The target is a YciI family protein from Actinomycetes.

Target sequence: MRYLILLKSDGDFGMPPTELFTAIGELGAEAVAAGVFVETGGLAPLDGSTLVTLAGGEITVSSEFEQSPAETVAAYTIYDVESVEEVVAWTERFFEVHRKHWPVWSGKAEIRQIFNGM

Starting binder sequence: SEKEDYLDDLLEFLEDSRETSSPAGLVFALAFIKSYLVYPYPYSLPRDDYDKFSDKQSRVAKRVKDSDDDSEEDKEEVVSLFKDILYSFLR

Backbone model:
């Protein structure tokens, strides 16, 4: 089963400690070795991004967003796992890494199943 | 300066990663470095350099994910791209 994890974080937390990236890399390598890792990517901020809307038969293109900064996705990950509990466990480990190495950081992860081929 | 000290720490991370990390682990870490460091701060890459880096990073990540082989060439390519970002970030 594939899950999309949407990492949401808003705020100015300063520069991340470099040991955070070591620990994130180690966690990523474990996910690859376990065969659950599919893909991850950082996303550009909404500033400079594009919104395309279809409403009332009209298509509009804008660079203006009304999304709350706290709900803006900063990064995504796709895991292929046997259950949602496995994704939650991987996500808990990701947050433990932040709590240990970058305790001022805060964020949330929205976990959505991908219905493949439906 | 504080920026220079941070750059020295990041360069040390990259050198240690060459010796201790798989290319997959490094690609994973670099995805979050881009999200946490490059975009929130005022010394963003010029758009053209960012587009080149993002495209090359994506190609390397696909090779590493699909590869049966843990290539030193892939590790060096990823490290080189990240160094270019760091130097642009600190200009």
């Amino acid at each position: 089963m594939r899950y999309l994890i949407l990492l949401k974080s808003d705020g100015d937390f300063g520069m991340p400690p470099t040991e955070l990236f070591t620990a994130i890399g180690e966690l990523g390598a474990e996910a690859v070795a376990a065969g659950v890792f599919v893909e991850t990517g950082g996303l550009a901020p909404l500033d400079g991004s594009t919104l395309v809307t279809l409403a009332g038969g009209e298509i509009t293109v804008s660079s203006e967003f009304e999304q709350s900064p706290a709900e803006t996705v900063a990064a995504y990950t796709i895991y292929d796992v046997e259950s949602v509990e496995e994704v939650v466990a991987w996500t808990e480990r990701f947050f433990e890494v932040h709590r240990k190495h970058w305790p001022v950081w805060s964020g949330k992860a929205e976990i959505r199943q991908i219905f493949n081929g439906m | 300066s504080e920026k220079e000290d941070y750059l020295d720490d990041l360069l040390e991370f990259l050198e240690d990663s060459r010796e201790t990390s798989s290319p997959a682990g490094l690609v994973f870490a670099l995805a979050f470095i881009k999200s946490y460091l490059v975009y929130p701060y005022p010394y963003s890459l010029p758009r053209d350099d960012y587009d080149k880096f993002s495209d090359k990073q994506s190609r390397v990540a696909k090779r590493v994910k699909d590869s049966d082989d843990d290539s030193e060439e892939d590790k060096e390519e990823v490290v080189s791209l990240f160094k270019d970002i760091l130097y642009s970030f600190l200009r």

All structures and changes in binding described here come from computation, not measurement.

## Variant 1: I33W/K65L

I33W/K65L leaves predicted binding essentially unchanged. On binder helix 2, W33 lies against target F21 just as isoleucine does, so the larger side chain finds no new partner. On helix 3, L65 trades target V38 for F37. The starting design is retained.

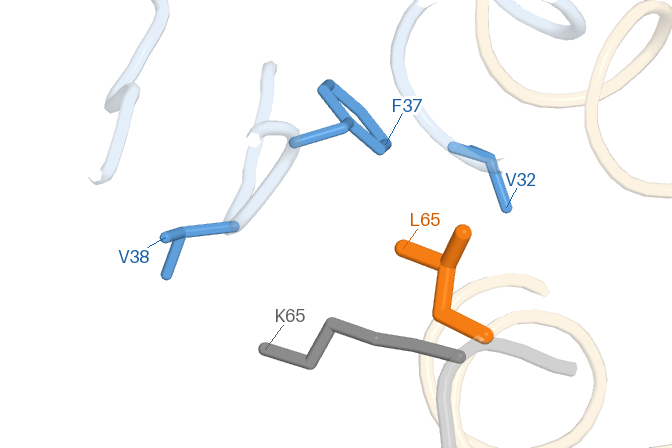
K65L beside target V32, F37 and V38, with the old side chain gray, the new one orange and target residues blue. Only one of the repeated predictions is pictured each time, with dashes for its possible hydrogen bonds; some don't hold up in repeat predictions, and the text doesn't count them.

## Variant 2: G25S/Y39F

G25S/Y39F is predicted to be harmless but offers no clear gain. Binder S25 adds a hydrogen bond to the backbone of target G25, while the ring at binder position 39 shifts from target P45 to A74. Neither substitution is kept.

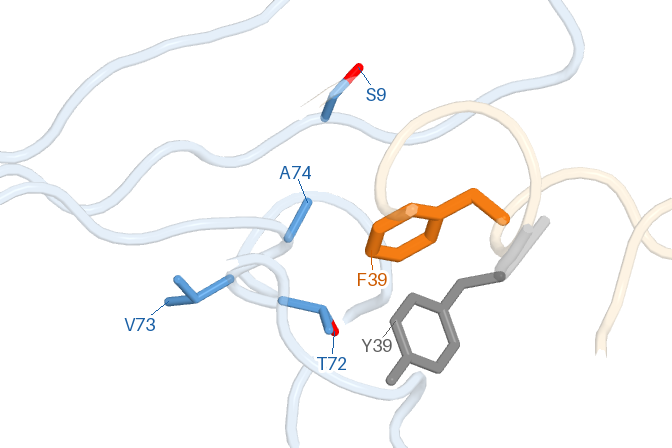
Y39F near target T72, V73 and A74, with the old binder laid onto the new pose.

## Variant 3: Y6F/Y36W

Y6F/Y36W reduces predicted binding, and no reliable complex emerges. Both substitutions remove a hydrogen-bonding hydroxyl: binder Y6, on helix 1, bonds to the backbone of target P16, and binder Y36 to target H98. Tryptophan may also crowd the site lined by target L20, F21 and W102.

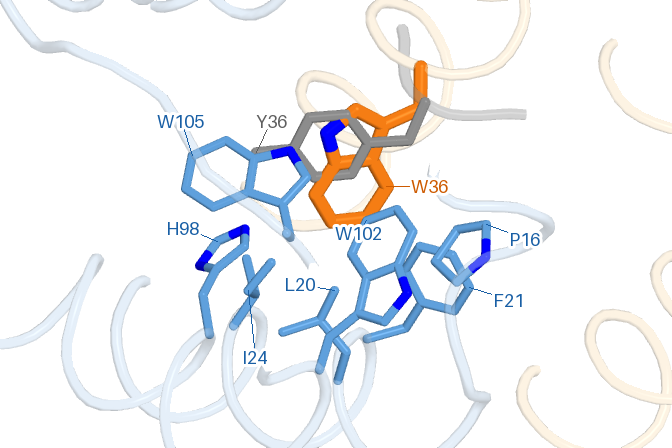
Y36W among target L20, F21, H98 and W102.

## Variant 4: S35I

S35I greatly improves predicted binding. Serine at this helix 2 position hydrogen-bonds to the backbone of target A74, whereas isoleucine rests against target G42 and A75. Covering these small strand residues with a nonpolar side chain appears to be worth more than the lost bond. This becomes the best design so far.

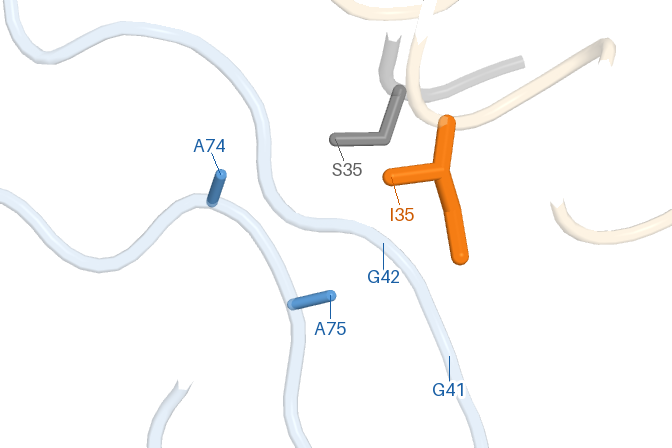
S35I beside target G42, A74 and A75.

## Variant 5: Y6M/L10T

The calculation strongly disfavors Y6M/L10T. Binder M6 still touches target M15 but loses tyrosine's packing and hydrogen bond with P16. Binder T10 gives up leucine's contact with target F21 and only grazes T18. Both changes plausibly loosen the hold of helix 1.

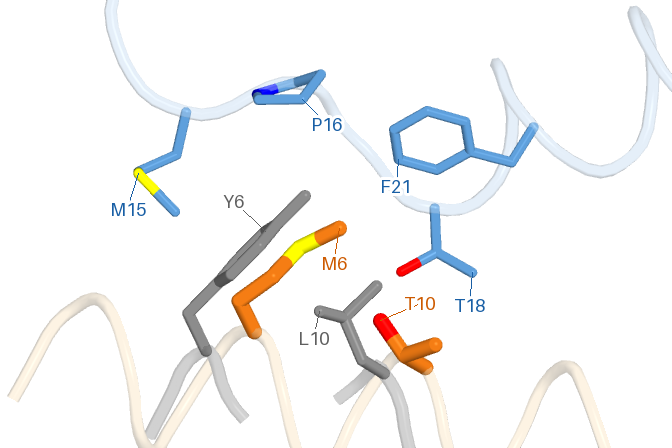
Y6M/L10T near target M15, P16, T18 and F21.

## Variant 6: E2P/F32I

E2P/F32I sharply reduces predicted binding, leaving the binder's placement uncertain. Binder E2 is a loop residue with no stable target contact, whereas F32 sits against target F21, I24 and F94. Loss of that ring is the likelier cause, although proline's effect is not isolated.

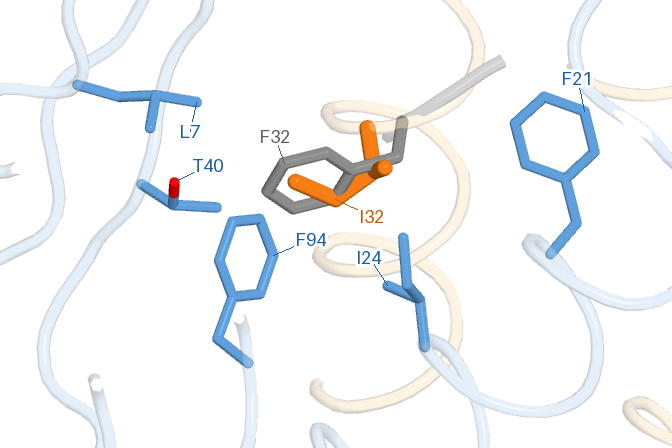
F32I among target F21, I24 and F94.

## Variant 7: F28D/I35N

F28D/I35N is predicted to be very harmful and yields no dependable model of the complex. Binder F28 covers target G28, V32, F37 and T40, and binder I35 covers target G42 and A75. Charged or polar replacements would probably shed water on these largely nonpolar surfaces with little in return.

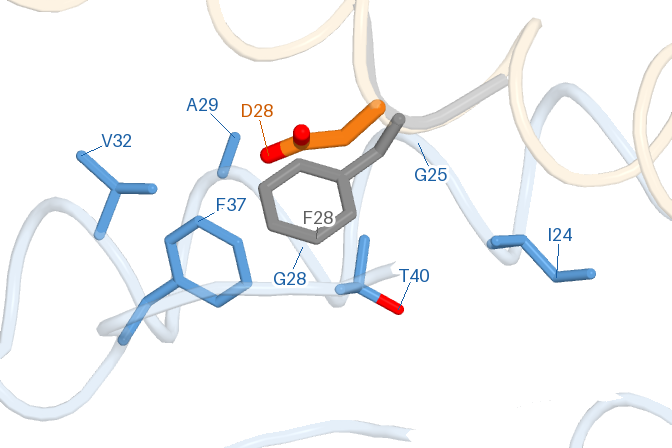
F28D near target G28, V32, F37 and T40, with the variant laid onto the earlier design's pose.

## Variant 8: L10Q/F28Y/L37I

Predicted binding falls steeply with L10Q/F28Y/L37I. Binder Q10 moves from target F21 to T18. Binder Y28 gains a hydrogen bond to target Y79 but leaves V32, and binder I37 adds target M15 and F21 to its P16 contact. The new contacts do not compensate, and the cause is unresolved, though variant 5 also replaces L10 with a polar residue.

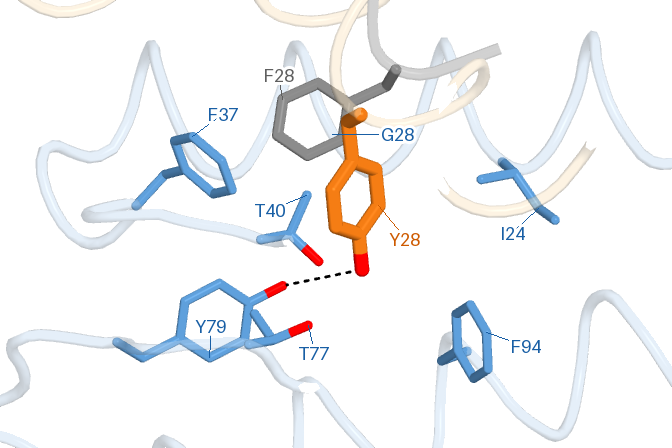
F28Y beside target I24, F37, T40 and Y79.

## Variant 9: E2Y/A29L

E2Y/A29L makes little difference to predicted binding. Binder position 2 stays clear of the target. Binder L29 meets target F21 as alanine does, while binder L10 loses that contact, suggesting that extra bulk only redistributes the packing. The S35I design remains the best so far.

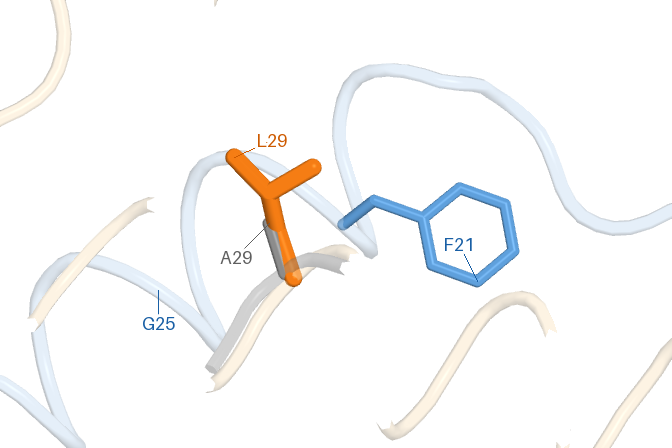
A29L beside target F21 and G25.

## Variant 10: G25A/I33S

G25A/I33S is favored by the calculation. Alanine turns a glancing contact with target G25 into packing and may steady helix 2, while binder S33 still reaches target F21. Elsewhere, binder Y36 gains target W105, and binder Y39 bonds to the backbone of target L43. The contributions cannot be separated, and both substitutions are carried forward.

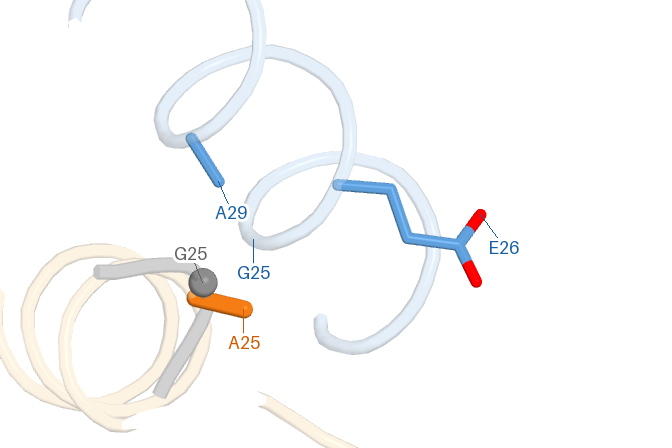
G25A facing target G25, E26 and A29.

## Variant 11: F13A/A25F

F13A/A25F greatly reduces predicted binding. Binder F13 spans target T18, F21 and T22, but alanine only brushes T22. Binder F25 adds contacts with target T22 and E26, yet may be too bulky where the two helices approach closely. Either substitution could account for the loss.

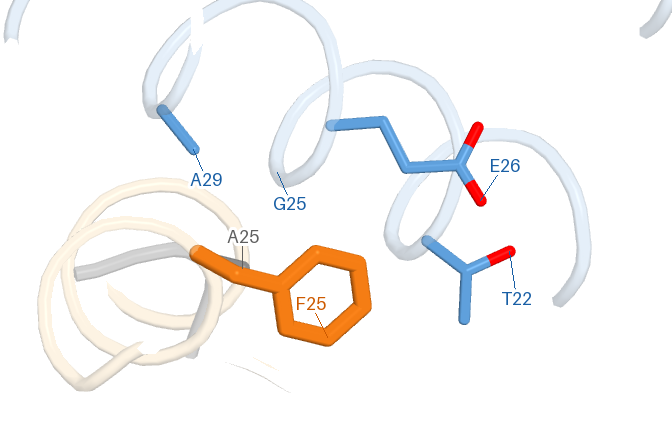
A25F against target T22, G25 and E26.

## Variant 12: F32S/Y50W

F32S/Y50W is strongly disfavored by the calculation. Binder S32 keeps target I24 but loses F94, probably leaving a hydrophobic site underfilled. On helix 3, W50 largely gives up tyrosine's contact with target A44. Together with variant 6, this points to a need for phenylalanine at 32, though neither tests it alone.

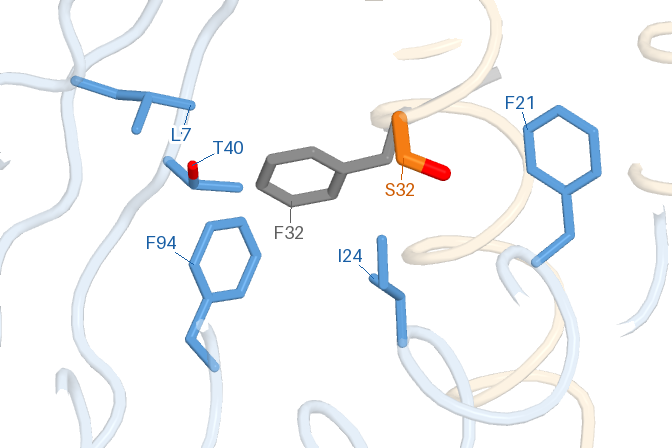
F32S near target I24 and F94.

## Variant 13: E2R/Y39L

Predicted binding is about the same with E2R/Y39L. Binder R2 has no lasting target contact. Binder L39 loses tyrosine's hydrogen bonds to the backbone of target L43 and A44 and its packing with P45 and A74, settling against G42 and L43 instead. Nonpolar contact may offset these losses. The variant is not adopted.

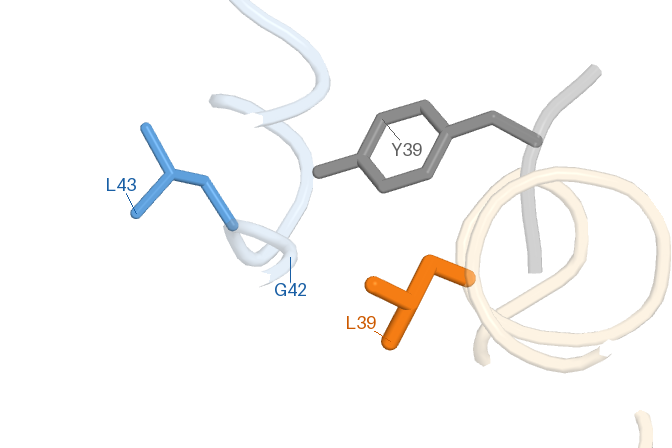
Y39L beside target G42 and L43, with the old binder laid onto the new pose.

## Variant 14: D9E/S33D

D9E/S33D is predicted to be highly damaging, and the binder finds no reliable position. Binder D9 only skims target T18, and glutamate preserves its charge. D33 would bring a new negative charge beside the ring of target F21, making it the more plausible, though unproven, cause.

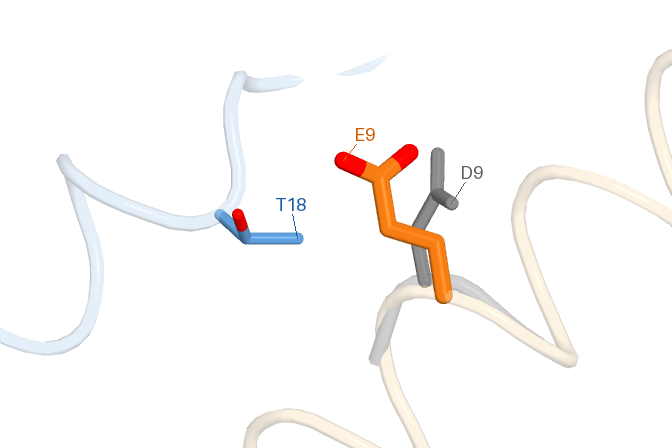
D9E near target T18.

## Variant 15: Y6T/Y39F

Y6T/Y39F severely reduces predicted binding, with no trustworthy complex. Threonine is probably too short to reproduce the contacts of binder Y6 with target M15 and P16. Y39F is tolerated in variant 2 and leucine in variant 13, so suspicion falls mainly on position 6.

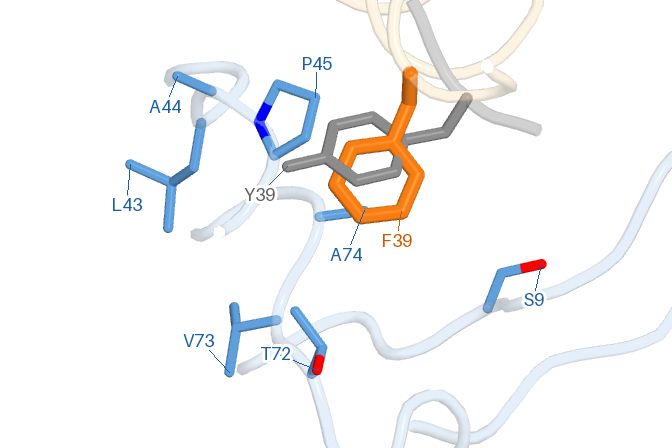
Y39F near target L43, A44, P45 and A74.

## Variant 16: F13W/A24T/Y39H

F13W/A24T/Y39H is predicted to be helpful. Binder W13 stays against target T18 and F21 and adds hydrogen bonds to T22 and the T18 backbone. Binder T24 extends from target A29 to V32. Binder H39 keeps the packing with target P45 and A74 and bonds to the backbone of L43 and A74. Rings that also hydrogen-bond seem to suit these sites, but no substitution can be credited alone. All three are kept.

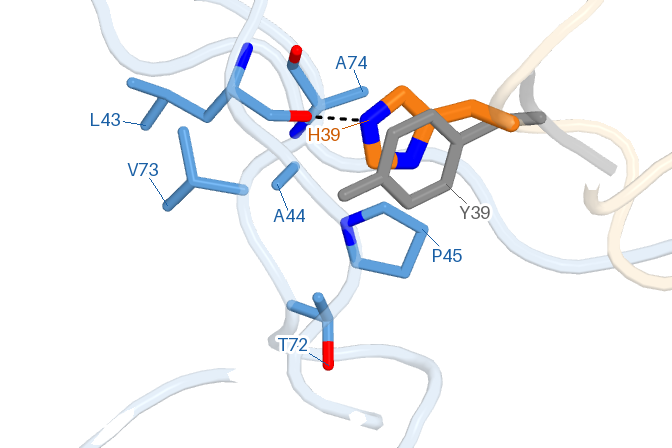
Y39H beside target L43, P45 and A74.

## Variant 17: A31I/P40T

A31I/P40T improves predicted binding. Binder I31 reaches target T40, where alanine has no stable contact. Binder P40 only grazes target G11, whereas threonine lies against target G14 and M15 and hydrogen-bonds to the G14 backbone, something proline cannot do as a donor. These gains apparently outweigh some lost packing around binder Y36, and the pair joins the best design so far.

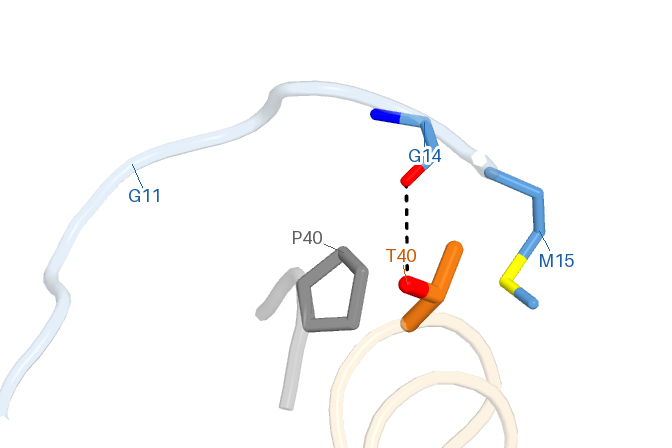
P40T near target G11, G14 and M15.

## Variant 18: D9E/S33I/D51I

The calculation disfavors D9E/S33I/D51I. Binder E9 now packs against target T18, binder I33 touches target F21 as serine does, and position 51 stays off the target. Binder Y6 loses target T18 and binder W13 loses its packing with target T22, hinting at a disturbed helix 1, but the contacts give no clear explanation.

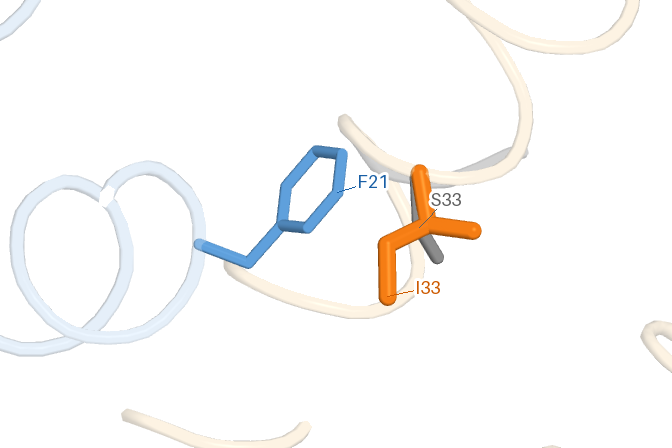
S33I beside target F21.

## Final design and target preferences

The best design overall is variant 17, which carries F13W/A24T/G25A/A31I/I33S/S35I/Y39H/P40T. Its predicted binding is far better than that of the starting design, and its interface is modelled with confidence.

Final binder sequence: SEKEDYLDDLLEWLEDSRETSSPTALVFALIFSKIYLVHTYPYSLPRDDYDKFSDKQSRVAKRVKDSDDDSEEDKEEVVSLFKDILYSFLR

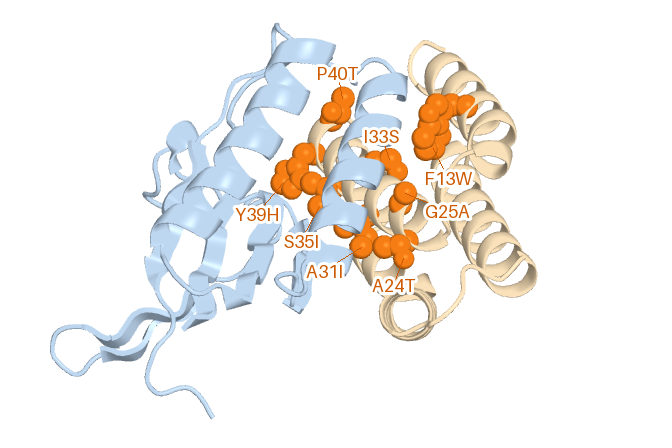
The final complex, with the target pale blue, the binder pale orange and side chains that differ from the start as orange spheres.

The predictions favor a mostly nonpolar face on binder helix 2: F28 against target V32 and F37, F32 against target I24 and F94, I31 against target T40, and I35 over target G42. Isoleucine at 35 is the only gain traced to one substitution, so the other preferences are inferred from combinations.

Around that core, the favored binder residues both pack and hydrogen-bond: Y6 at target P16, W13 at target T18 and T22, Y36 at target H98, and T40 at target G14. Binder position 39 accepts several side chains, with histidine in the best design. Target F21 is best met by leucine at binder position 10 and an uncharged residue at 33, while alanine at binder position 25 suits the close approach to the target helix.

The predictions argue against shrinking binder Y6, the aromatic residue at 13 or F32, introducing charge at 28 or 33, making 10 or 35 polar, and adding bulk at 25 or 36. Extra contacts alone do not reliably improve predicted binding.